Substitutions in a nanobody directed against a Methylocystis cold-shock protein

The site on this cold-shock protein, from an unclassified Methylocystis, posed a mixed chemical problem: its β-strands exposed a patch of aromatic rings, bordered by arginine-bearing loops and an aspartate. A binder had to cover nonpolar surface while accommodating the charges and backbone groups around it. All structures and binding changes described here were computational predictions, not experimental observations.

Target sequence: MQLGTIKYYSPERGFGFVRPDSGGASVFFHSDVLQHARIEGVTPGLKVYFETAADLRRGTEWVEKVKPGGAPIASKGTTP

Starting nanobody: QVQLVESGGRLVQTGGSLRLSCAASGDTEDIIRIGWFRQAPGKEREFVAAIFLIFSTTYYADSVAGRFTISRDNAKNTVALQMNSLKPEDTAIYYCAATPPGNRRFEDNYWGQGTQVTVSS

Modelled complex:
């Protein structure tokens, strides 16, 4: 898996985009990958690990799987 | 639903340039990507270029990279394909396709009827 940053997410439209931290184009994801990974509270700037799949005949690339990306402890756990 | 109308296909000489246009109408708020595909006689339809409407992120097939440019018109749901340095191998029917966000694999596109591009030697 590679690390990326959420650049756009619309729960109403059911999709978003993640940009690889290594660089390159943002990659489309359907909201179902977030649901399968049990990731909530998705906003631009969130770090995730992700894998992509592609279909070259259709010229498509998408996020196949995600996992939580960052260490959530430093920013979330300091103020209960 | 979504309607797509291609325009601009014609006969050009090798080395020439041509600009195709694709206009989308109808329920266009669900469209996340517009792209171009082409099909030459006796060959499978192949991907040419695509643009995502939110970030204007572009993708190109290797065979056209550096020669073709996809762009969008901010005033309309219109996408253009600028084709430079045309070769006889670029001869094909060019189809516009619009992708809704409804599935993760982009399996369902709306398609236009196509516009013929012919590049003479």
């Amino acid at each position: 898996m590679q690390l990326g940053t959420i650049k756009y997410y619309s729960p109403e439209r059911g999709f978003g985009f993640v940009r690889p931290d290594s660089g390159g184009a943002s990659v489309f994801f359907h909201s179902d990958v977030l649901q399968h990974a049990r990731i909530e509270g998705v906003t631009p700037g969130l770090k995730v690990y992700f894998e992509t799949a592609a279909d070259l005949r259709r010229g498509t690339e998408w996020v196949e799987k995600v996992k939580p990306g960052g260490a959530p402890i430093a920013s979330k756990g300091t103020t209960p | 639903q979504v309607q797509l109308v291609e325009s601009g296909g014609r006969l050009v000489q090798t080395g020439g340039s041509l600009r195709l246009s694709c206009a989308a109408s109808g329920d266009t708020e669900d469209i996340i990507r517009i792209g171009w595909f082409r099909q030459a006689p006796g060959k499978e339809r192949e991907f040419v270029a695509a643009i995502f409407l939110i970030f204007s992120t572009t993708y190109y097939a290797d065979s056209v990279a550096g020669r073709f440019t996809i762009s969008r018109d901010n005033a309309k749901n219109t996408v253009a394909l600028q084709m430079n340095s045309l070769k006889p191998e670029d001869t094909a029917i060019y189809y516009c396709a619009a992708t809704p966000p409804g599935n993760r694999r982009f399996e369902d596109n709306y398609w236009g009827q196509g516009t013929q591009v012919t590049v003479s030697s």

Residues were numbered sequentially along each chain, without an antibody numbering scheme. All substitutions were in the binder, and the starting nanobody was the first running best.

(1) F52L, N103T and R104Q made the binder bind worse in the prediction. Phe52 had rested on target Phe17 and Phe28, Asn103 had made only marginal contact, and Arg104 had lain against target His30 while pairing with target Asp32. The mutant could not be placed reliably. Neutral glutamine cannot form that salt bridge, which offered one possible explanation.

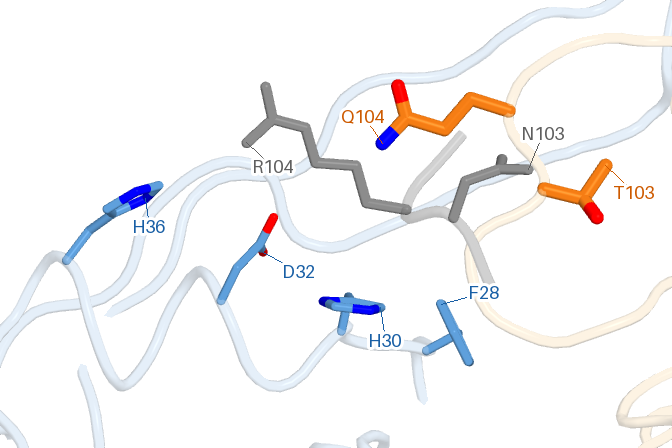
R104Q and N103T near target Phe28, His30 and Asp32, with old side chains gray, new ones orange and target residues blue. Only one of the repeated predictions is pictured each time, with dashes for its possible hydrogen bonds; the text follows the consensus of the predictions, so the two can differ.

(2) The T57D, Y59N and F106L mutant was expected to bind on par with the running best. In a shifted pose, Asp57 formed a salt bridge with target Arg19, Asn59 kept the tyrosine's contacts, and Leu106 left target Phe28 and Thr60 for Trp62. Binder Arg33 lost its hydrogen bond to target Gly59. Gains and losses may have cancelled, and the starting design was retained.

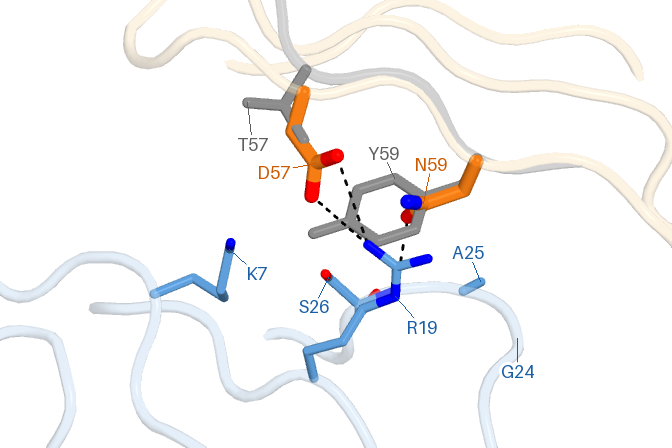
Y59N and T57D near target Arg19, Ala25 and Ser26.

(3) F52L, T57D and R104K rendered the modelled binder stickier toward the target, and all were carried forward. Where threonine had only grazed the surface, Asp57 met target Ala25 and hydrogen-bonded to the backbone and side chain of Ser26. Binder Glu44 also gained a salt bridge to target Arg57. These polar gains plausibly outweighed two losses: Leu52 kept target Phe17 but not Phe28, and Lys104 lacked the arginine's salt bridge in this structure.

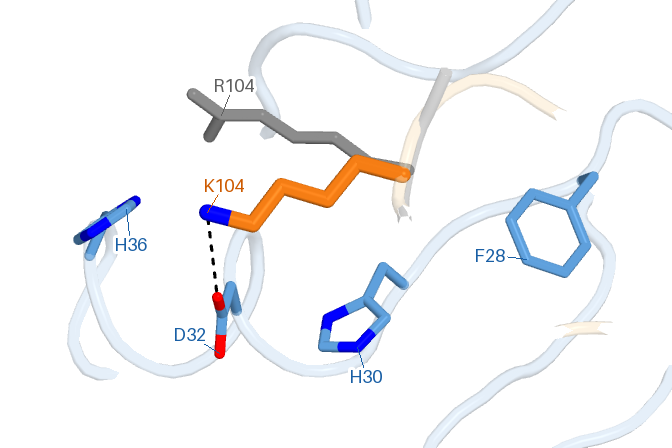
R104K near target Phe28, His30 and Asp32.

(4) Introduced together, D57R and T58G were a large setback for predicted binding. No dependable structure emerged. A long, positive arginine probably could not replace Asp57 as the hydrogen-bond partner of target Ser26. Thr58 had scarcely reached target Ala25, although glycine there might have loosened the binder's CDR2.

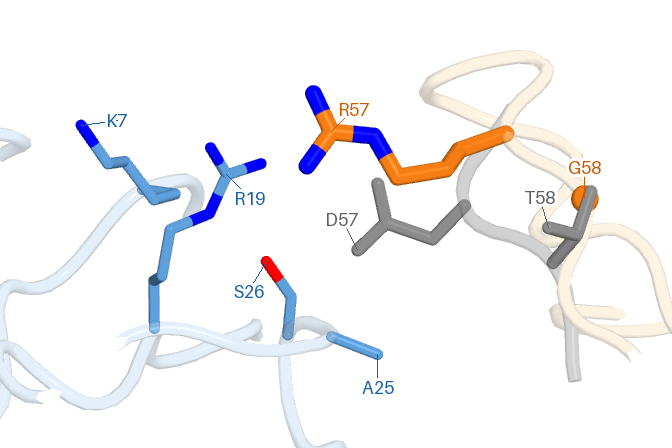
D57R and T58G near target Arg19, Ala25 and Ser26.

(5) For the I54Y and F106K mutant, computed affinity declined. Tyr54 kept the isoleucine's contacts with target Tyr8, Phe15 and Phe17 and added a hydrogen bond to Arg13. Lys106, however, exchanged target Phe28 and Thr60 for Trp62, and binder Phe47 lost contact with target Arg58 and Gly59. A charge at position 106 may have suited the nonpolar patch poorly.

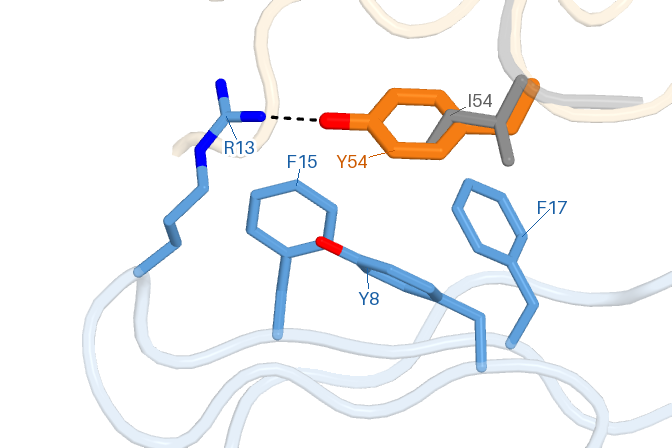
I54Y near target Tyr8, Arg13, Phe15 and Phe17.

(6) F55Q, D57Q and R105M made predicted binding far worse. Phe55 had covered target Lys7, Tyr8, Phe17 and Ser26, Asp57 had bonded to that serine, and Arg105 had leaned on target Trp62. The new contacts were uncertain, but the glutamines probably sacrificed both nonpolar cover and the aspartate's hydrogen-bond geometry.

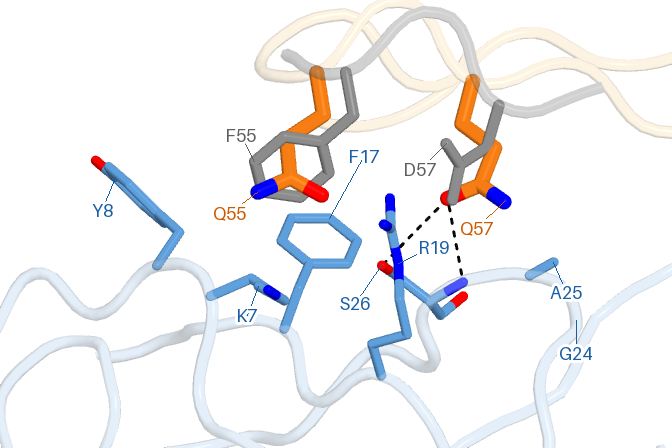
F55Q and D57Q near target Tyr8, Phe17 and Ser26.

(7) The D57S and F106S mutant was expected to bind much more weakly than the running best. Its pose remained unresolved. Serine was presumably too short to reproduce the bonds from Asp57 to target Ser26, or too small and polar to replace Phe106 against target Phe28 and Thr60.

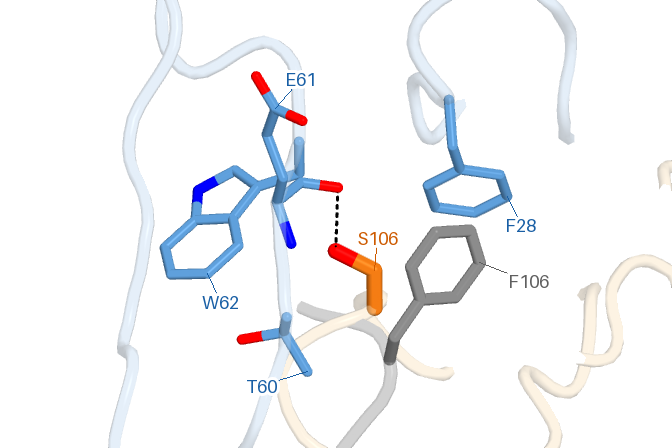
F106S near target Phe28, Thr60 and Trp62.

(8) E29D and T58L left the modelled binder less sticky, without a trustworthy pose. Glu29 had bonded to target Arg13 through its own backbone, which aspartate could also do, and Thr58 had only brushed target Ala25. The earlier contacts did not explain the decline.

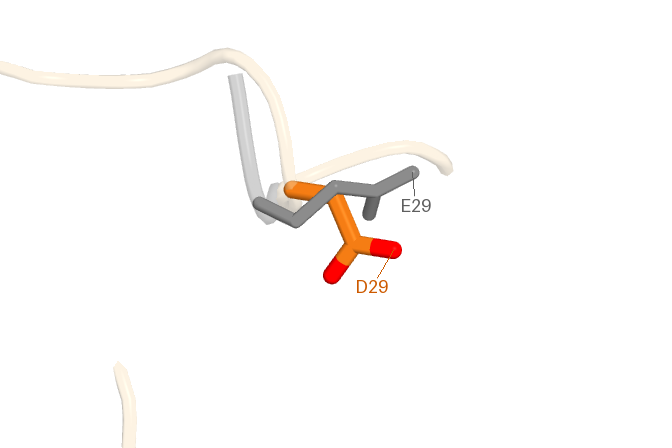
E29D, with no target residue close enough to be drawn.

(9) In combination, F55R and R105N were a severe setback for computed binding. The mutant had no reliable placement. Arginine would have brought positive charge near target Lys7, where Phe55 had covered the target's Tyr8 and Phe17 rings. Asparagine probably lacked the reach of Arg105 toward target Trp62.

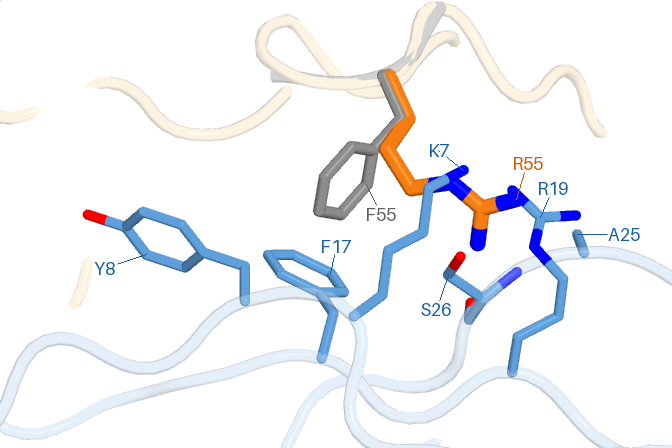
F55R near target Lys7, Tyr8 and Phe17.

(10) For the F55I, D108P and N109T mutant, predicted affinity improved, and it became the running best. Ile55 kept target Tyr8 and Phe17 while giving up Lys7 and Ser26, suggesting that a branched aliphatic group sufficed there. Binder residues 108 and 109 went from glancing contact with target Arg58 to no steady contact. Hydrogen bonds were also lost elsewhere, so the contacts did not account for the gain.

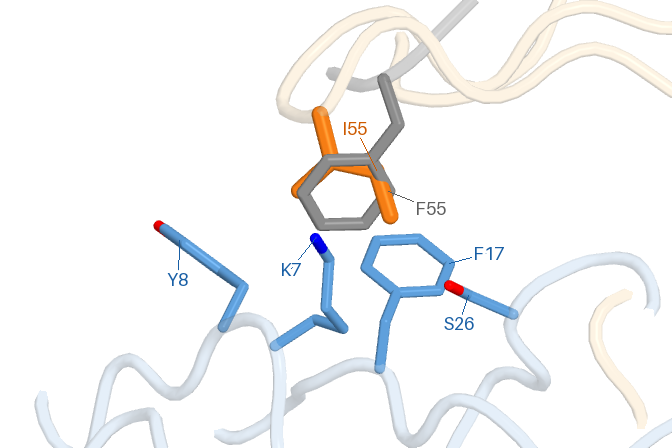
F55I near target Lys7, Tyr8, Phe17 and Ser26.

(11) R33V and P101S made the binder bind far worse in the model. Arg33 had hydrogen-bonded to the backbone of target Gly59, and Pro101 had sat against target Phe15. Although the new pose was uncertain, a valine side chain cannot donate that bond, and serine would offer the ring less nonpolar surface.

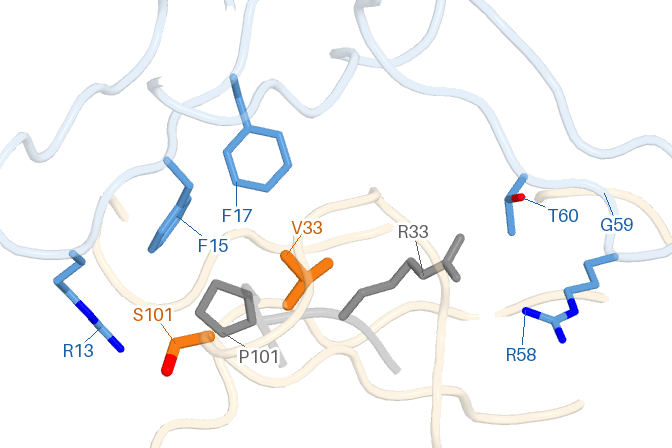
P101S and R33V near target Phe15, Arg58 and Gly59.

(12) The R33K and F106Y mutant was predicted to show much weaker binding than the running best. Lys33 lost the hydrogen bond to target Gly59 and hardly reached the surface, whereas Tyr106 kept the phenylalanine's contacts with target Phe17 and Phe28. This suggested that position 33 needed arginine's guanidinium group beyond simple positive charge, although a cost from the tyrosine hydroxyl could not be excluded.

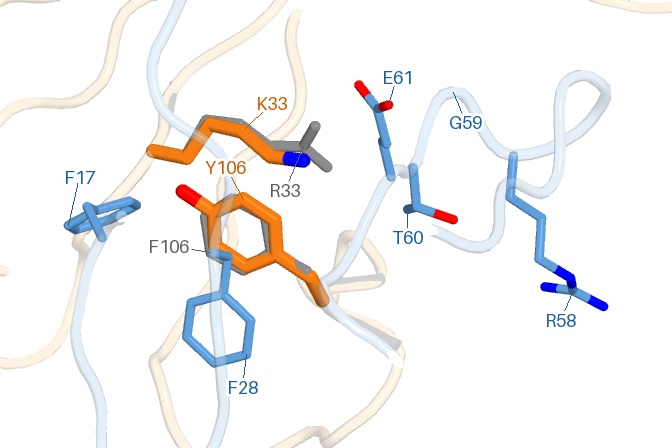
F106Y and R33K near target Phe17, Phe28 and Gly59.

(13) R33Y and I55M rendered the modelled binder far less sticky, with no well-defined pose. A rigid phenol probably could not reproduce the bond from Arg33 to target Gly59. Methionine preserved the nonpolar character of Ile55, which had touched target Tyr8 and Phe17, but its separate effect was unknown.

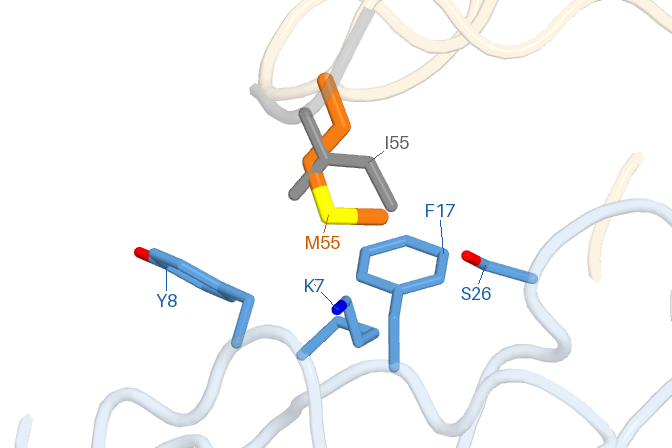
I55M near target Tyr8 and Phe17.

(14) Introduced into this binder, D30W, R33T and R105Y were a major setback for predicted binding. No convincing complex was obtained. Asp30 had been only peripheral to target Arg13, whereas binder Arg33 and Arg105 had engaged target Gly59 and Trp62, respectively. Removal of Arg33 was again a plausible cause, though not an isolated one.

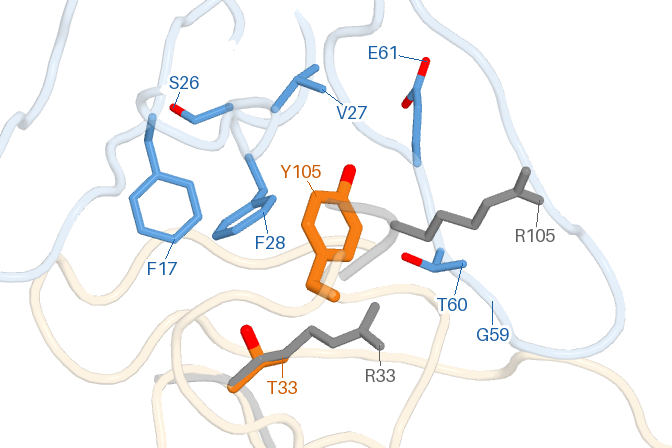
R105Y and R33T near target Phe28, Gly59 and Thr60.

(15) For the D30G and I32Q mutant, computed affinity fell sharply, and its contacts could not be assigned. Ile32 had nestled against target Phe15 and Phe28, where a polar amide would likely be costly to bury. Replacing the marginal Asp30 with glycine might also have made CDR1 more flexible.

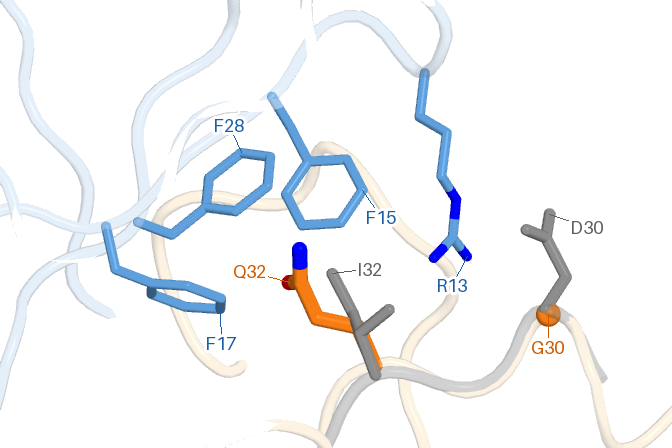
I32Q and D30G near target Arg13, Phe15 and Phe28.

(16) I32V and G102S made predicted binding better, and both were kept. The smaller Val32 remained on target Phe15 but no longer reached Phe28. Ser102 had no persistent contact, whereas glycine had skimmed target His30. Position 32 thus stayed nonpolar, but no new contact explained the improvement.

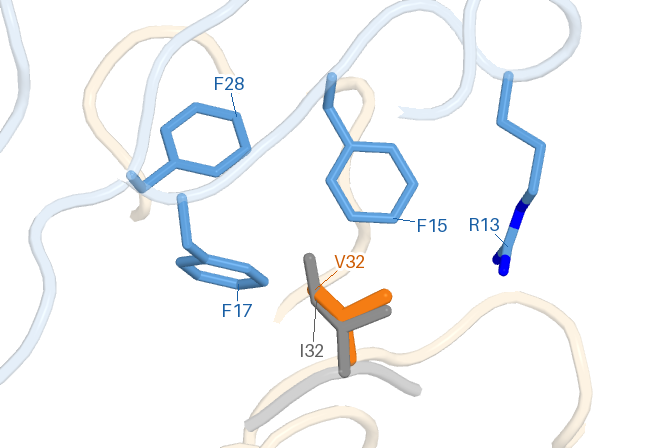
I32V near target Phe15, Phe17 and Phe28.

(17) The Y59N and F106L mutant was expected to bind more strongly than the running best, which it replaced. Asn59 traded the tyrosine's contacts at target Ala25 and Ser26 for a hydrogen bond to the backbone of target Gly59. Leu106 lay on target Phe28 and Thr60 instead of Phe17 and Phe28. Binder Val32 gained target Phe17 and Phe28, binder Arg33 added a bond to the backbone of target Arg58, and binder Glu107 no longer sat near the like charge of target Asp55. The smaller side chains may have permitted a closer fit. With T57D in mutant 2, the same pair had been neutral, so its value apparently depended on context.

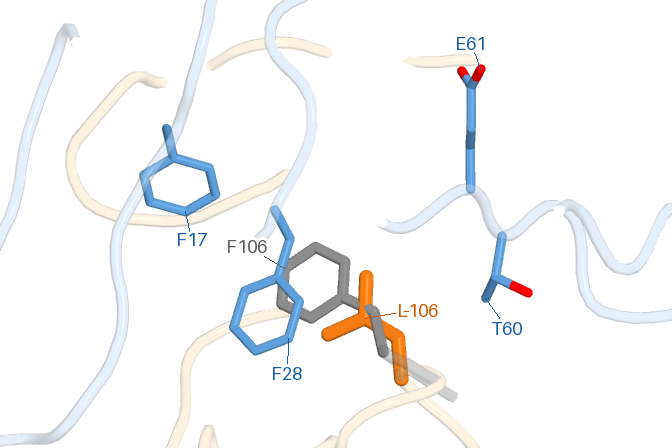
F106L near target Phe17, Phe28 and Thr60.

(18) S102E and N103H rendered the binder much less sticky in the prediction. Like their predecessors, Glu102 and His103 only grazed target His30 and Phe28, respectively. Binder Val32, however, lost target Phe17 and Phe28, suggesting that changes in CDR3 could disturb packing indirectly.

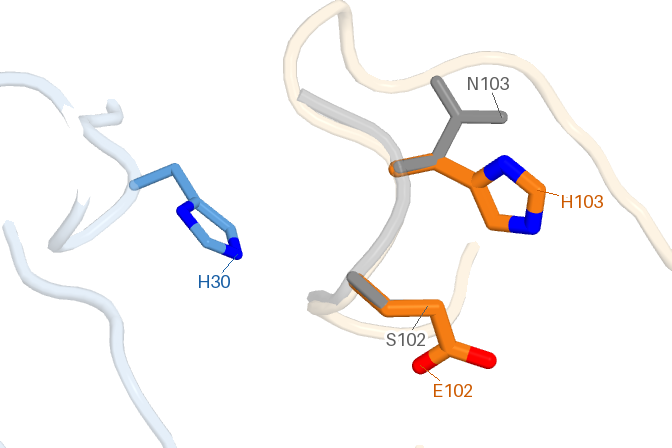
S102E and N103H near target His30.

(19) Together, P100G and K104P were a large setback for computed binding. In the running best, Lys104 had touched target His30 and formed a salt bridge with target Asp32; proline kept only the histidine contact. Neither residue at position 100 made steady contact, and binder Val32 again lost target Phe17 and Phe28. Both the missing charge pair and an altered CDR3 shape may have contributed.

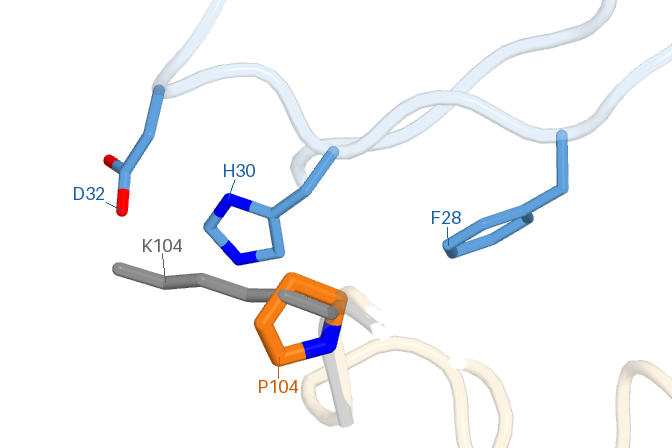
K104P near target Phe28, His30 and Asp32.

The best design overall was mutant 17, which carried I32V, F52L, F55I, T57D, Y59N, G102S, R104K, F106L, D108P and N109T. It was predicted to bind far better than the starting nanobody, and its interface was modelled with confidence.

Final sequence: QVQLVESGGRLVQTGGSLRLSCAASGDTEDIVRIGWFRQAPGKEREFVAAILLIISDTNYADSVAGRFTISRDNAKNTVALQMNSLKPEDTAIYYCAATPPSNKRLEPTYWGQGTQVTVSS

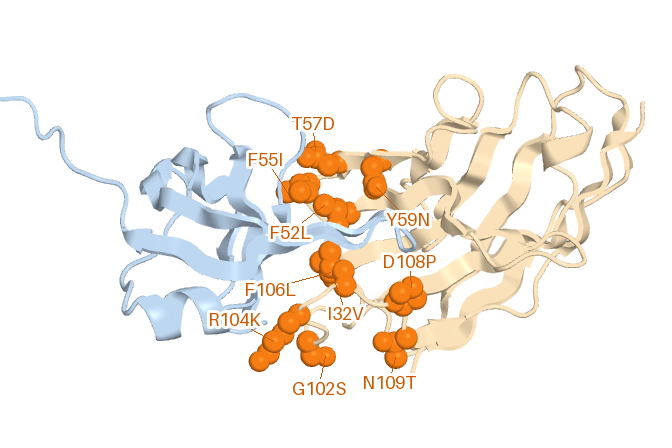
The final complex, with the target pale blue, the binder pale orange and side chains that differ from the start as orange spheres.

Overall, the predictions favored aliphatic cover for the target's aromatic patch: binder Val32, Leu52, Ile54, Ile55, Pro101 and Leu106 collectively met target Tyr8, Phe15, Phe17 and Phe28. Around it they favored specific polar partners. Binder Arg33 bonded to the backbone of target Arg58 and Gly59, binder Asn59 to target Gly59, and binder Asp57 to target Ser26. Binder Lys104 and Glu44 paired with target Asp32 and Arg57, respectively, while binder Arg105 rested on target Trp62 and framework Phe37 and Phe47 on target Arg58.

Because substitutions always came in groups, preferences at single positions remained inferences. With that limit, the predictions disfavored replacing binder Arg33, even with lysine, or Asp57; placing strongly polar or charged side chains at positions 32, 55 and 106; and removing the positive residues at 104 and 105. They also favored caution at CDR3 positions 102 and 103, where side chains with little direct contact appeared able to unsettle the nonpolar core of the interface.